User: A histidine on a strand of LptC, the periplasmic protein of the LPS export ABC transporter from a Rhodothermaceae bacterium, is surrounded by side chains from this nanobody. I number both chains sequentially, without an antibody scheme.

Target: MISQADSDLDESLPRLRISADHVQWVGESDTTIQHLQGLEKKVEVVIHDSTGAFSALLKADHVIYYKDEEYFIAEGGVLIETDDDRTLATERIGWWERDQLLRTDEFVHITTPEEIVSGMGLEATEDLSTYQIGRFRAEIMIDQ

Starting nanobody: EVQLVESGGGLVQAGGSLRLSCVASGITLEGALLAWYRQPPGNERDWVATIKKGLTDYADSVKGRFTVSRDNAKNTLYLQMNSLEPEDTATYYCWDIVNDIWGQGTLVTVSS

Computed backbone of the complex, before any changes:
């Protein structure tokens, strides 16, 4: 892997291996925002489980990493494929890496070996073992 | 090199039927996660149907009228559209979701 995120990114994110054509930093002091761009190839984020085994691969045209929030936004042809044949496709998705939580208000396609489900909005675990389709703005207020 | 090409669009009267084709080159469609979308004039693209292997799913507006299928020998995705209504007028696109490849679309016009 030659085109990688900055070494600081690799050190703070031991579960992840990130490949991007271009990396740009925005921010000062204690706040760091990194924009990862796929020019010829999509940005790829390989996700490992706690044992170091492959868990999922995320691809997108653009990934934004908010270091202080431990939060990612992936956008542009977002695809997540897990090690157990589950997929998620959408235009844009938020990812809280610490909580292993995915959320979007966009239209999503989810597939498993047993079903295909599509709809507006999603909350899911990053391994797609649990997921719920639907718009969550009112429900988010309730769940907080 | 990877390409999806839709065909089969045209002018049809309400109540009629039409079959769209999406031929793939550079990739094999067997087992692929594929979708049909449509874009009505002046509107955003709307999901129509999705297929992977033997599993299918449809938008509510087309259930019972449209059928997605795949011919692996011809490397072709189909959309059979029955009981067409003027609201079905749109440019129809096929999409290989995993490879993120779209066709250029085929226009369907349903006249009243």
């Amino acid at each position: 892997m030659i085109s990688q995120a900055d070494s600081d990114l690799d050190e703070s994110l031991p579960r992840l291996r990130i490949s991007a054509d271009h990396v740009q930093w925005v921010g000062e002091s204690d706040t760091t925002i990194q924009h990862l761009q796929g020019l010829e190839k999509k940005v790829e984020v390989v996700i490992h489980d706690s044992t170091g085994a492959f868990s999922a691969l995320l691809k997108a045209d653009h990934v934004i990493y908010y270091k202080d929030e431990e939060y990612f936004i992936a956008e542009g042809g977002v695809l997540i494929e897990t090690d157990d044949d589950r997929t998620l496709a959408t235009e844009r998705i938020g990812w809280w890496e610490r909580d292993q939580l995915l959320r979007t208000d966009e239209f999503v396609h989810i597939t498993t070996p047993e079903e295909i489900v599509s709809g507006m909005g999603l909350e899911a675990t990053e391994d797609l073992s649990t997921y719920q389709i639907g718009r969550f703005r009112a429900e988010i207020m309730i769940d907080q | 090199e990877v390409q999806l090409v839709e065909s089969g669009g045209g002018l049809v009267q309400a109540g009629g039927s039409l079959r769209l084709s999406c031929v793939a080159s550079g990739i094999t469609l067997e087992g692929a996660l594929l979708a049909w979308y449509r874009q009505p004039p002046g509107n955003e693209r709307d999901w129509v149907a999705t297929i992977k292997k033997g599993l299918t799913d449809y938008a509510d507006s087309v259930k019972g009228r449209f059928t997605v299928s795949r011919d692996n020998a011809k490397n072709t995705l189909y959309l059979q559209m029955n009981s067409l209504e003027p609201e079905d007028t749109a440019t129809y696109y096929c999409w290989d979701i995993v490879n993120d490849i779209w066709g250029q679309g085929t226009l369907v016009t349903v006249s009243s």

What holds them together?

Expert: All structures and binding effects here are computed, and none is measured. That histidine, His109, hydrogen-bonds to the binder's framework Tyr37 and lies against its Trp47, Trp95 and Ile97. The binder's CDR2 covers target Ile116, while CDR3 reaches target Leu79 and Lys42. The starting nanobody is our reference until a variant beats it.

User: Rate K53I/L55I/D57N in CDR2: helps, hurts, or neutral?

Expert: It is predicted to hurt. In the reference, binder Leu55 rests on target Glu115 and Ile116, Asp57 grazes the strand from Ile116 to Ser118, and Lys53 has no steady partner. The variant has no reliable pose, and no single substitution can be blamed.

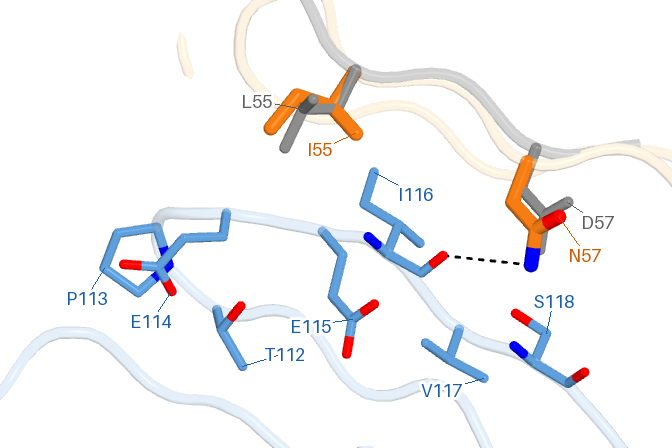
L55I and D57N near target Glu115, Ile116 and Ser118, with old side chains gray, new ones orange and target residues blue. These views use one predicted model apiece and draw its polar contacts as dashes; the description keeps to bonds found in a majority of the models.

User: Does L55Y/D57W/I97F bind more tightly than the reference?

Expert: No, less tightly, by prediction. Two large rings enter CDR2, and a third replaces the CDR3 isoleucine against target His109. Crowding is plausible, but the new contacts are uncertain.

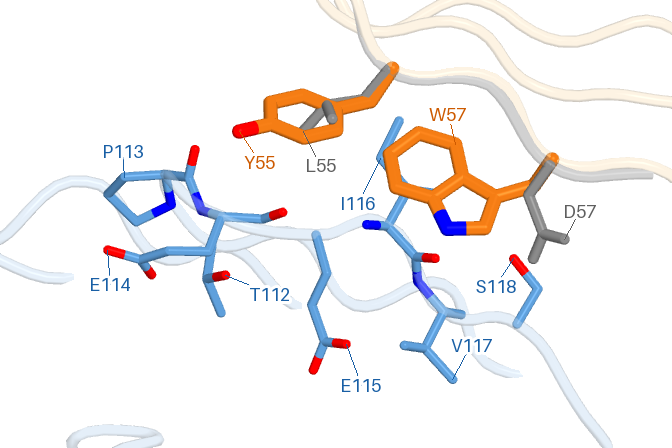
D57W and L55Y laid onto the reference pose near target Glu115 to Ser118.

User: Is L55P an improvement or a regression?

Expert: A predicted regression, with no dependable placement. Proline offers less reach toward target Glu115 and Ile116 and restricts the backbone, either of which could unsettle CDR2.

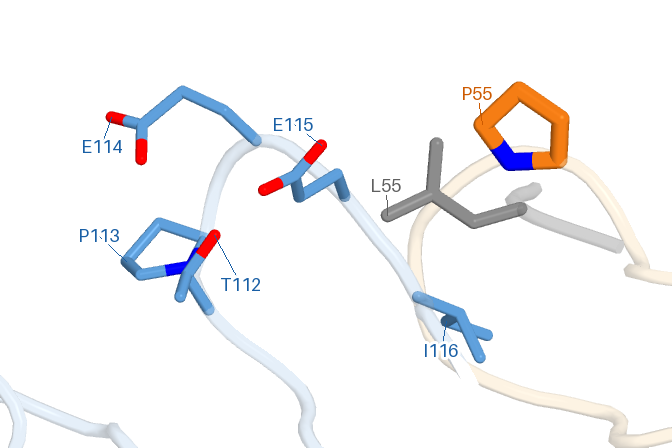
L55P laid onto the reference pose beside target Glu115 and Ile116.

User: How do you rate K52S/L55Y/T56W?

Expert: It hurts in the predictions. Serine cannot reproduce binder Lys52's salt bridge to target Asp85, tyrosine replaces the leucine on Ile116, and tryptophan enlarges a position with no steady contact. Without a trustworthy pose, their effects stay entangled.

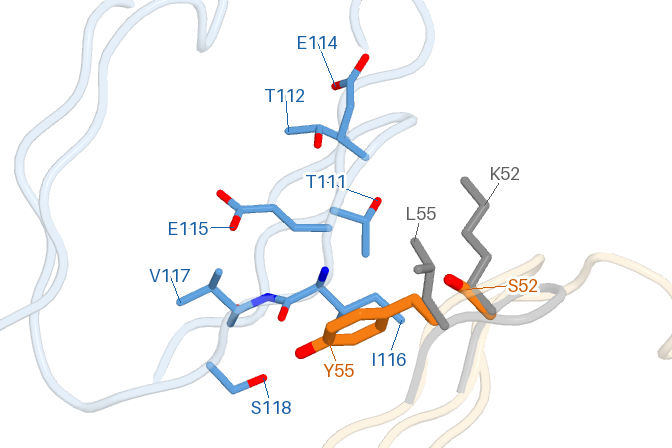
L55Y and K52S laid onto the reference pose near target Thr111, Glu115 and Ile116.

User: Does L55R bind more tightly?

Expert: No, weaker binding is expected. Arginine could in principle pair with target Glu115, but no convincing pose emerges. Together with proline, it suggests that leucine's nonpolar fit against Ile116 is hard to replace.

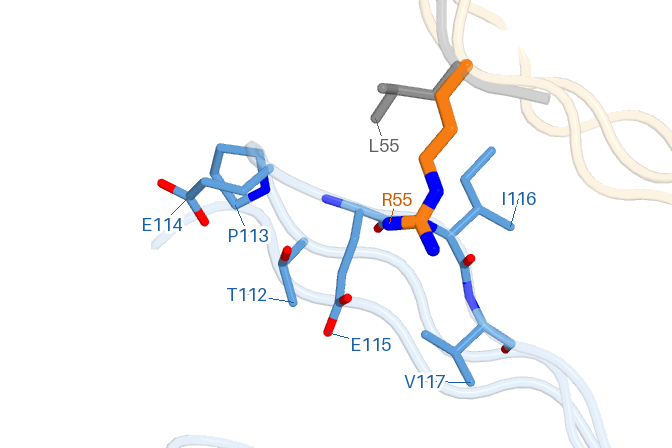
L55R laid onto the reference pose near target Glu114, Glu115 and Ile116.

User: Is K52N a step forward or back?

Expert: A predicted step forward, making it the reference. Binder Asn52 keeps the contact with target Ile116 and gives up the salt bridge to Asp85, which binder Lys53 takes over. That handover may explain why losing the charge is tolerated, though it does not clearly explain a gain. Binder Asp100 also comes near target Asp61, a like charge.

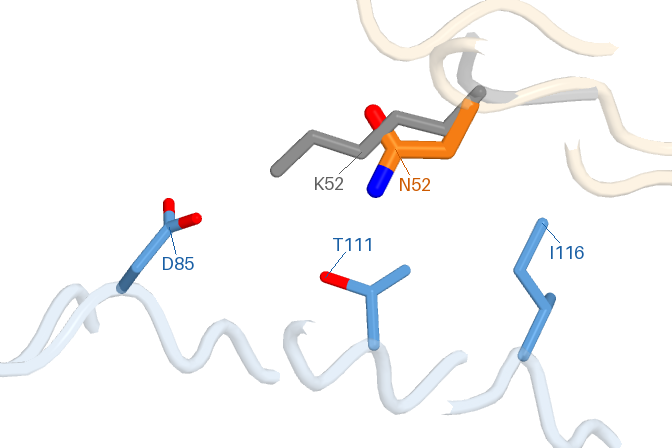
K52N with target Asp85, Thr111 and Ile116.

User: Rate L33F, in CDR1.

Expert: It helps, as modelled, and is carried forward. Binder Leu33 touches only target Thr111, whereas phenylalanine spans Thr87, His109, Thr111 and Ile116. The broad ring probably covers strand surface that leucine leaves open. Binder Asn52 trades its Ile116 contact for a hydrogen bond to Thr111, and Asp100 loses both its packing against target Lys42 and its closeness to Asp61.

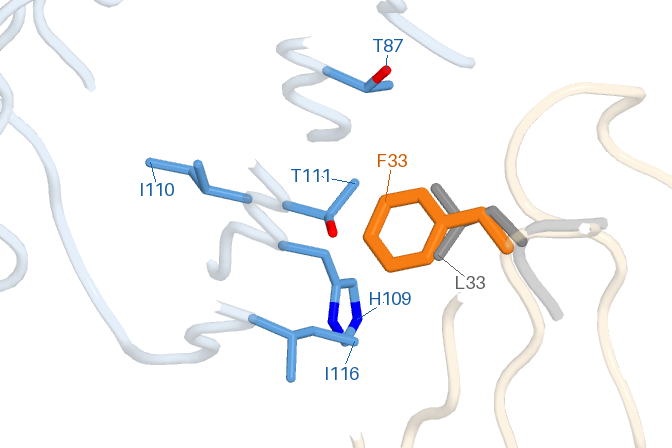
L33F among target Thr87, His109, Thr111 and Ile116.

User: Does T28S/I51N/G54R bind more tightly than this reference?

Expert: No, far less tightly in the predictions, with no reliable pose. Binder Thr28 and Gly54 have no steady target contact, and Ile51 only brushes Ile116, so lost contacts explain little.

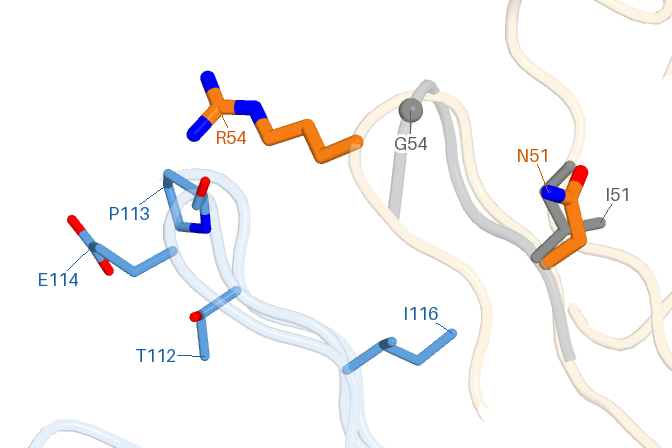
G54R and I51N laid onto the reference pose near target Pro113, Glu114 and Ile116.

User: Is I51N alone an improvement or a regression?

Expert: A large predicted regression, again without a settled pose. Binder Ile51 hardly meets the target, so a polar replacement may act indirectly, by changing how CDR2 is supported in this sequence.

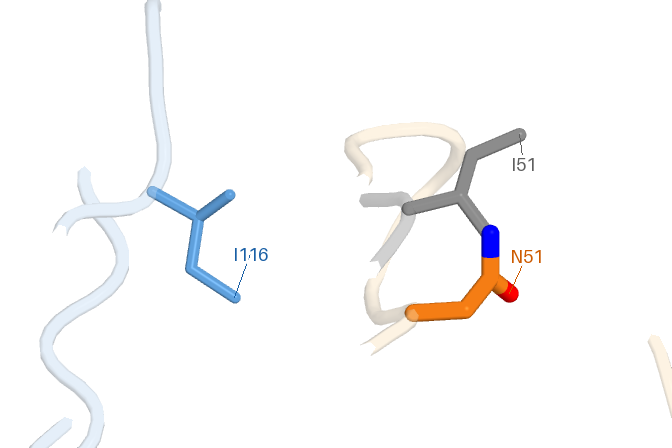
I51N near target Ile116.

User: And how does G54R rate alone?

Expert: It is predicted to hurt badly, leaving the placement uncertain. Binder Gly54 has no steady contact to lose. Glycine permits turns that other residues resist, which may matter with these particular neighbors.

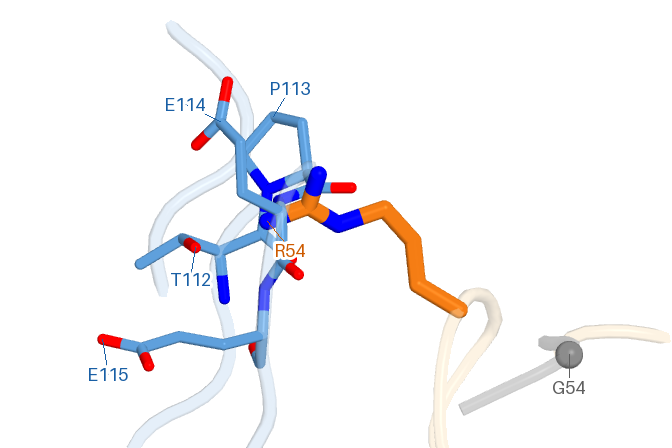
G54R laid onto the reference pose near target Thr112 to Glu115.

User: Does D57N alone tighten binding?

Expert: No, computed binding is much weaker, and no pose is convincing. Binder Asp57 only skims target Ile116 to Ser118. Asparagine keeps its size but removes the charge and swaps a hydrogen-bond acceptor for a donor, so the carboxylate may matter.

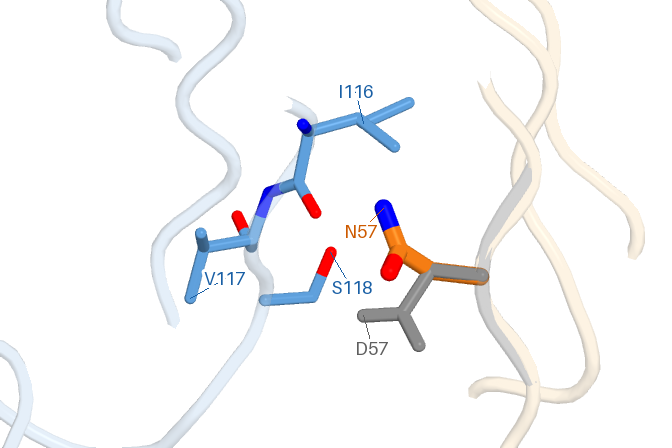
D57N laid onto the reference pose beside target Ile116, Val117 and Ser118.

User: Is N52S better or worse?

Expert: Far worse, by prediction. Binder Asn52 lies against target Thr111 and hydrogen-bonds to it. Serine may be too short to do so, though no dependable pose confirms that.

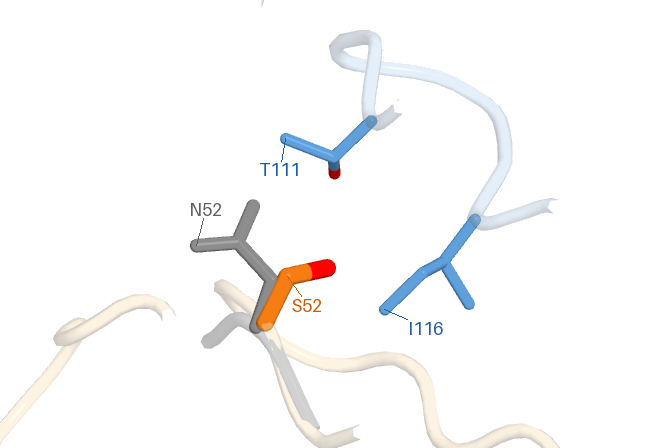
N52S laid onto the reference pose near target Thr111 and Ile116.

User: Rate F33Q: helps, hurts, or neutral?

Expert: It hurts, as modelled. Glutamine hydrogen-bonds to target Thr87 and Thr111 but loses the ring's contacts with His109 and Ile116. Binder Asn52 also loses its bond to Thr111, while Asp57 settles against Ile116. As with leucine, narrower coverage seems to be the drawback, and the new hydrogen bonds do not compensate.

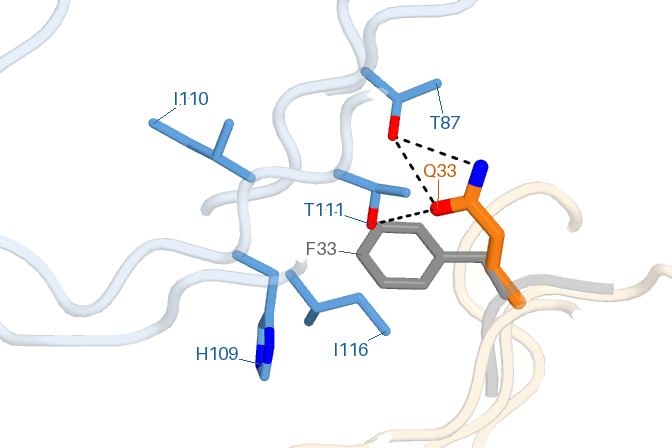
F33Q among target Thr87, His109, Thr111 and Ile116.

User: Does I51N/N52K/G54R bind more tightly than the reference?

Expert: Yes, more tightly in the predictions, and it becomes the reference. Binder Lys52 retakes the salt bridge to target Asp85 from Lys53 and rests on Thr111, without asparagine's hydrogen bond. Elsewhere in the binder, Phe33 adds target Ile110, Thr50 hydrogen-bonds to Ser118, and Asp57 presses against Ile116.

Binder Asn51 still only grazes Ile116, and Arg54 has no steady partner. Each is strongly unfavorable alone alongside Asn52, so the three substitutions appear interdependent, perhaps through loop shape. None can take the credit individually.

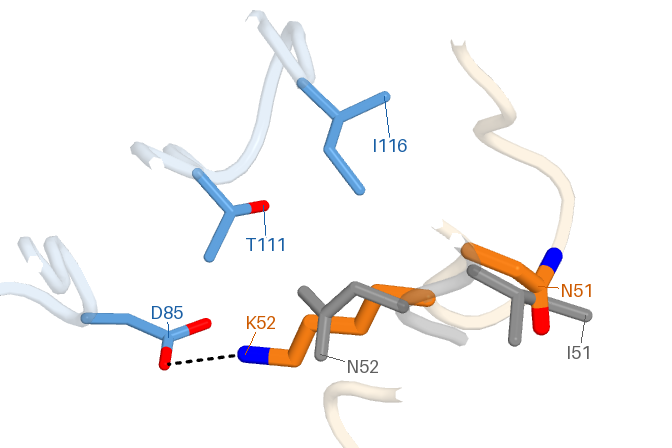
N52K and I51N with target Asp85, Thr111 and Ile116.

User: Is L55V/D57S/V98L an improvement or a regression?

Expert: A large predicted regression. Binder Leu55 reaches target Glu114, Glu115 and Ile116, but the shorter valine keeps only Ile116. Ser57 loses aspartate's contact with Ile116 and its hydrogen bond to the Ser118 backbone. In CDR3, Leu98 touches target Leu79 as valine does. Binder Lys52 gains Ile116, while Phe33 loses both Ile110 and Ile116. A loosened CDR2 is a reasonable inference, although the substitutions are not separated.

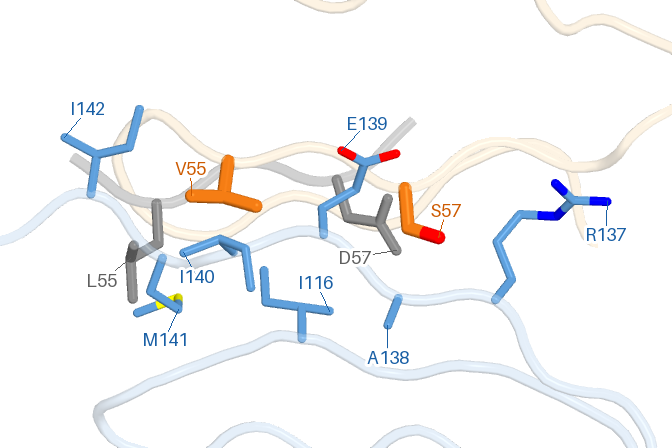
L55V and D57S with target Ile116 and the stretch from Arg137 to Ile142.

User: Which design is best overall?

Expert: The one carrying L33F/I51N/G54R relative to the start, with lysine restored at position 52. Its predicted binding is far better than the starting nanobody's, and its modelled interface is moderately confident.

Final nanobody: EVQLVESGGGLVQAGGSLRLSCVASGITLEGAFLAWYRQPPGNERDWVATNKKRLTDYADSVKGRFTVSRDNAKNTLYLQMNSLEPEDTATYYCWDIVNDIWGQGTLVTVSS

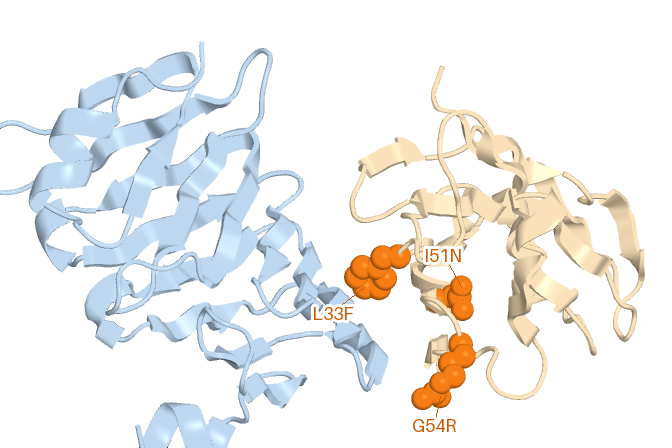
The whole final complex, with the target pale blue, the binder pale orange and side chains that differ from the start as orange spheres.

User: What does this target want from a binder?

Expert: The predictions favor broad coverage of the strands around target His109 and Ile116. Binder position 33 does best with phenylalanine, ahead of leucine or glutamine. Binder Tyr37, Trp47, Trp95 and Ile97 surround His109, Thr50 hydrogen-bonds to His109 and Ser118, and Val98 covers Leu79, though none of these is tested individually.

In CDR2, they favor leucine at 55 against target Glu114 to Ile116, aspartate at 57 by the Ser118 backbone, and a lysine within reach of Asp85. Position 52 takes lysine or asparagine, depending on the surrounding sequence. They disfavor serine at 52, proline or arginine at 55, asparagine at 57, and the tested combinations that load CDR2 with large rings or shorten its side chains at 55 and 57. Binder Asn51 and Arg54 are favored only together and with Lys52, so avoid carrying either over alone.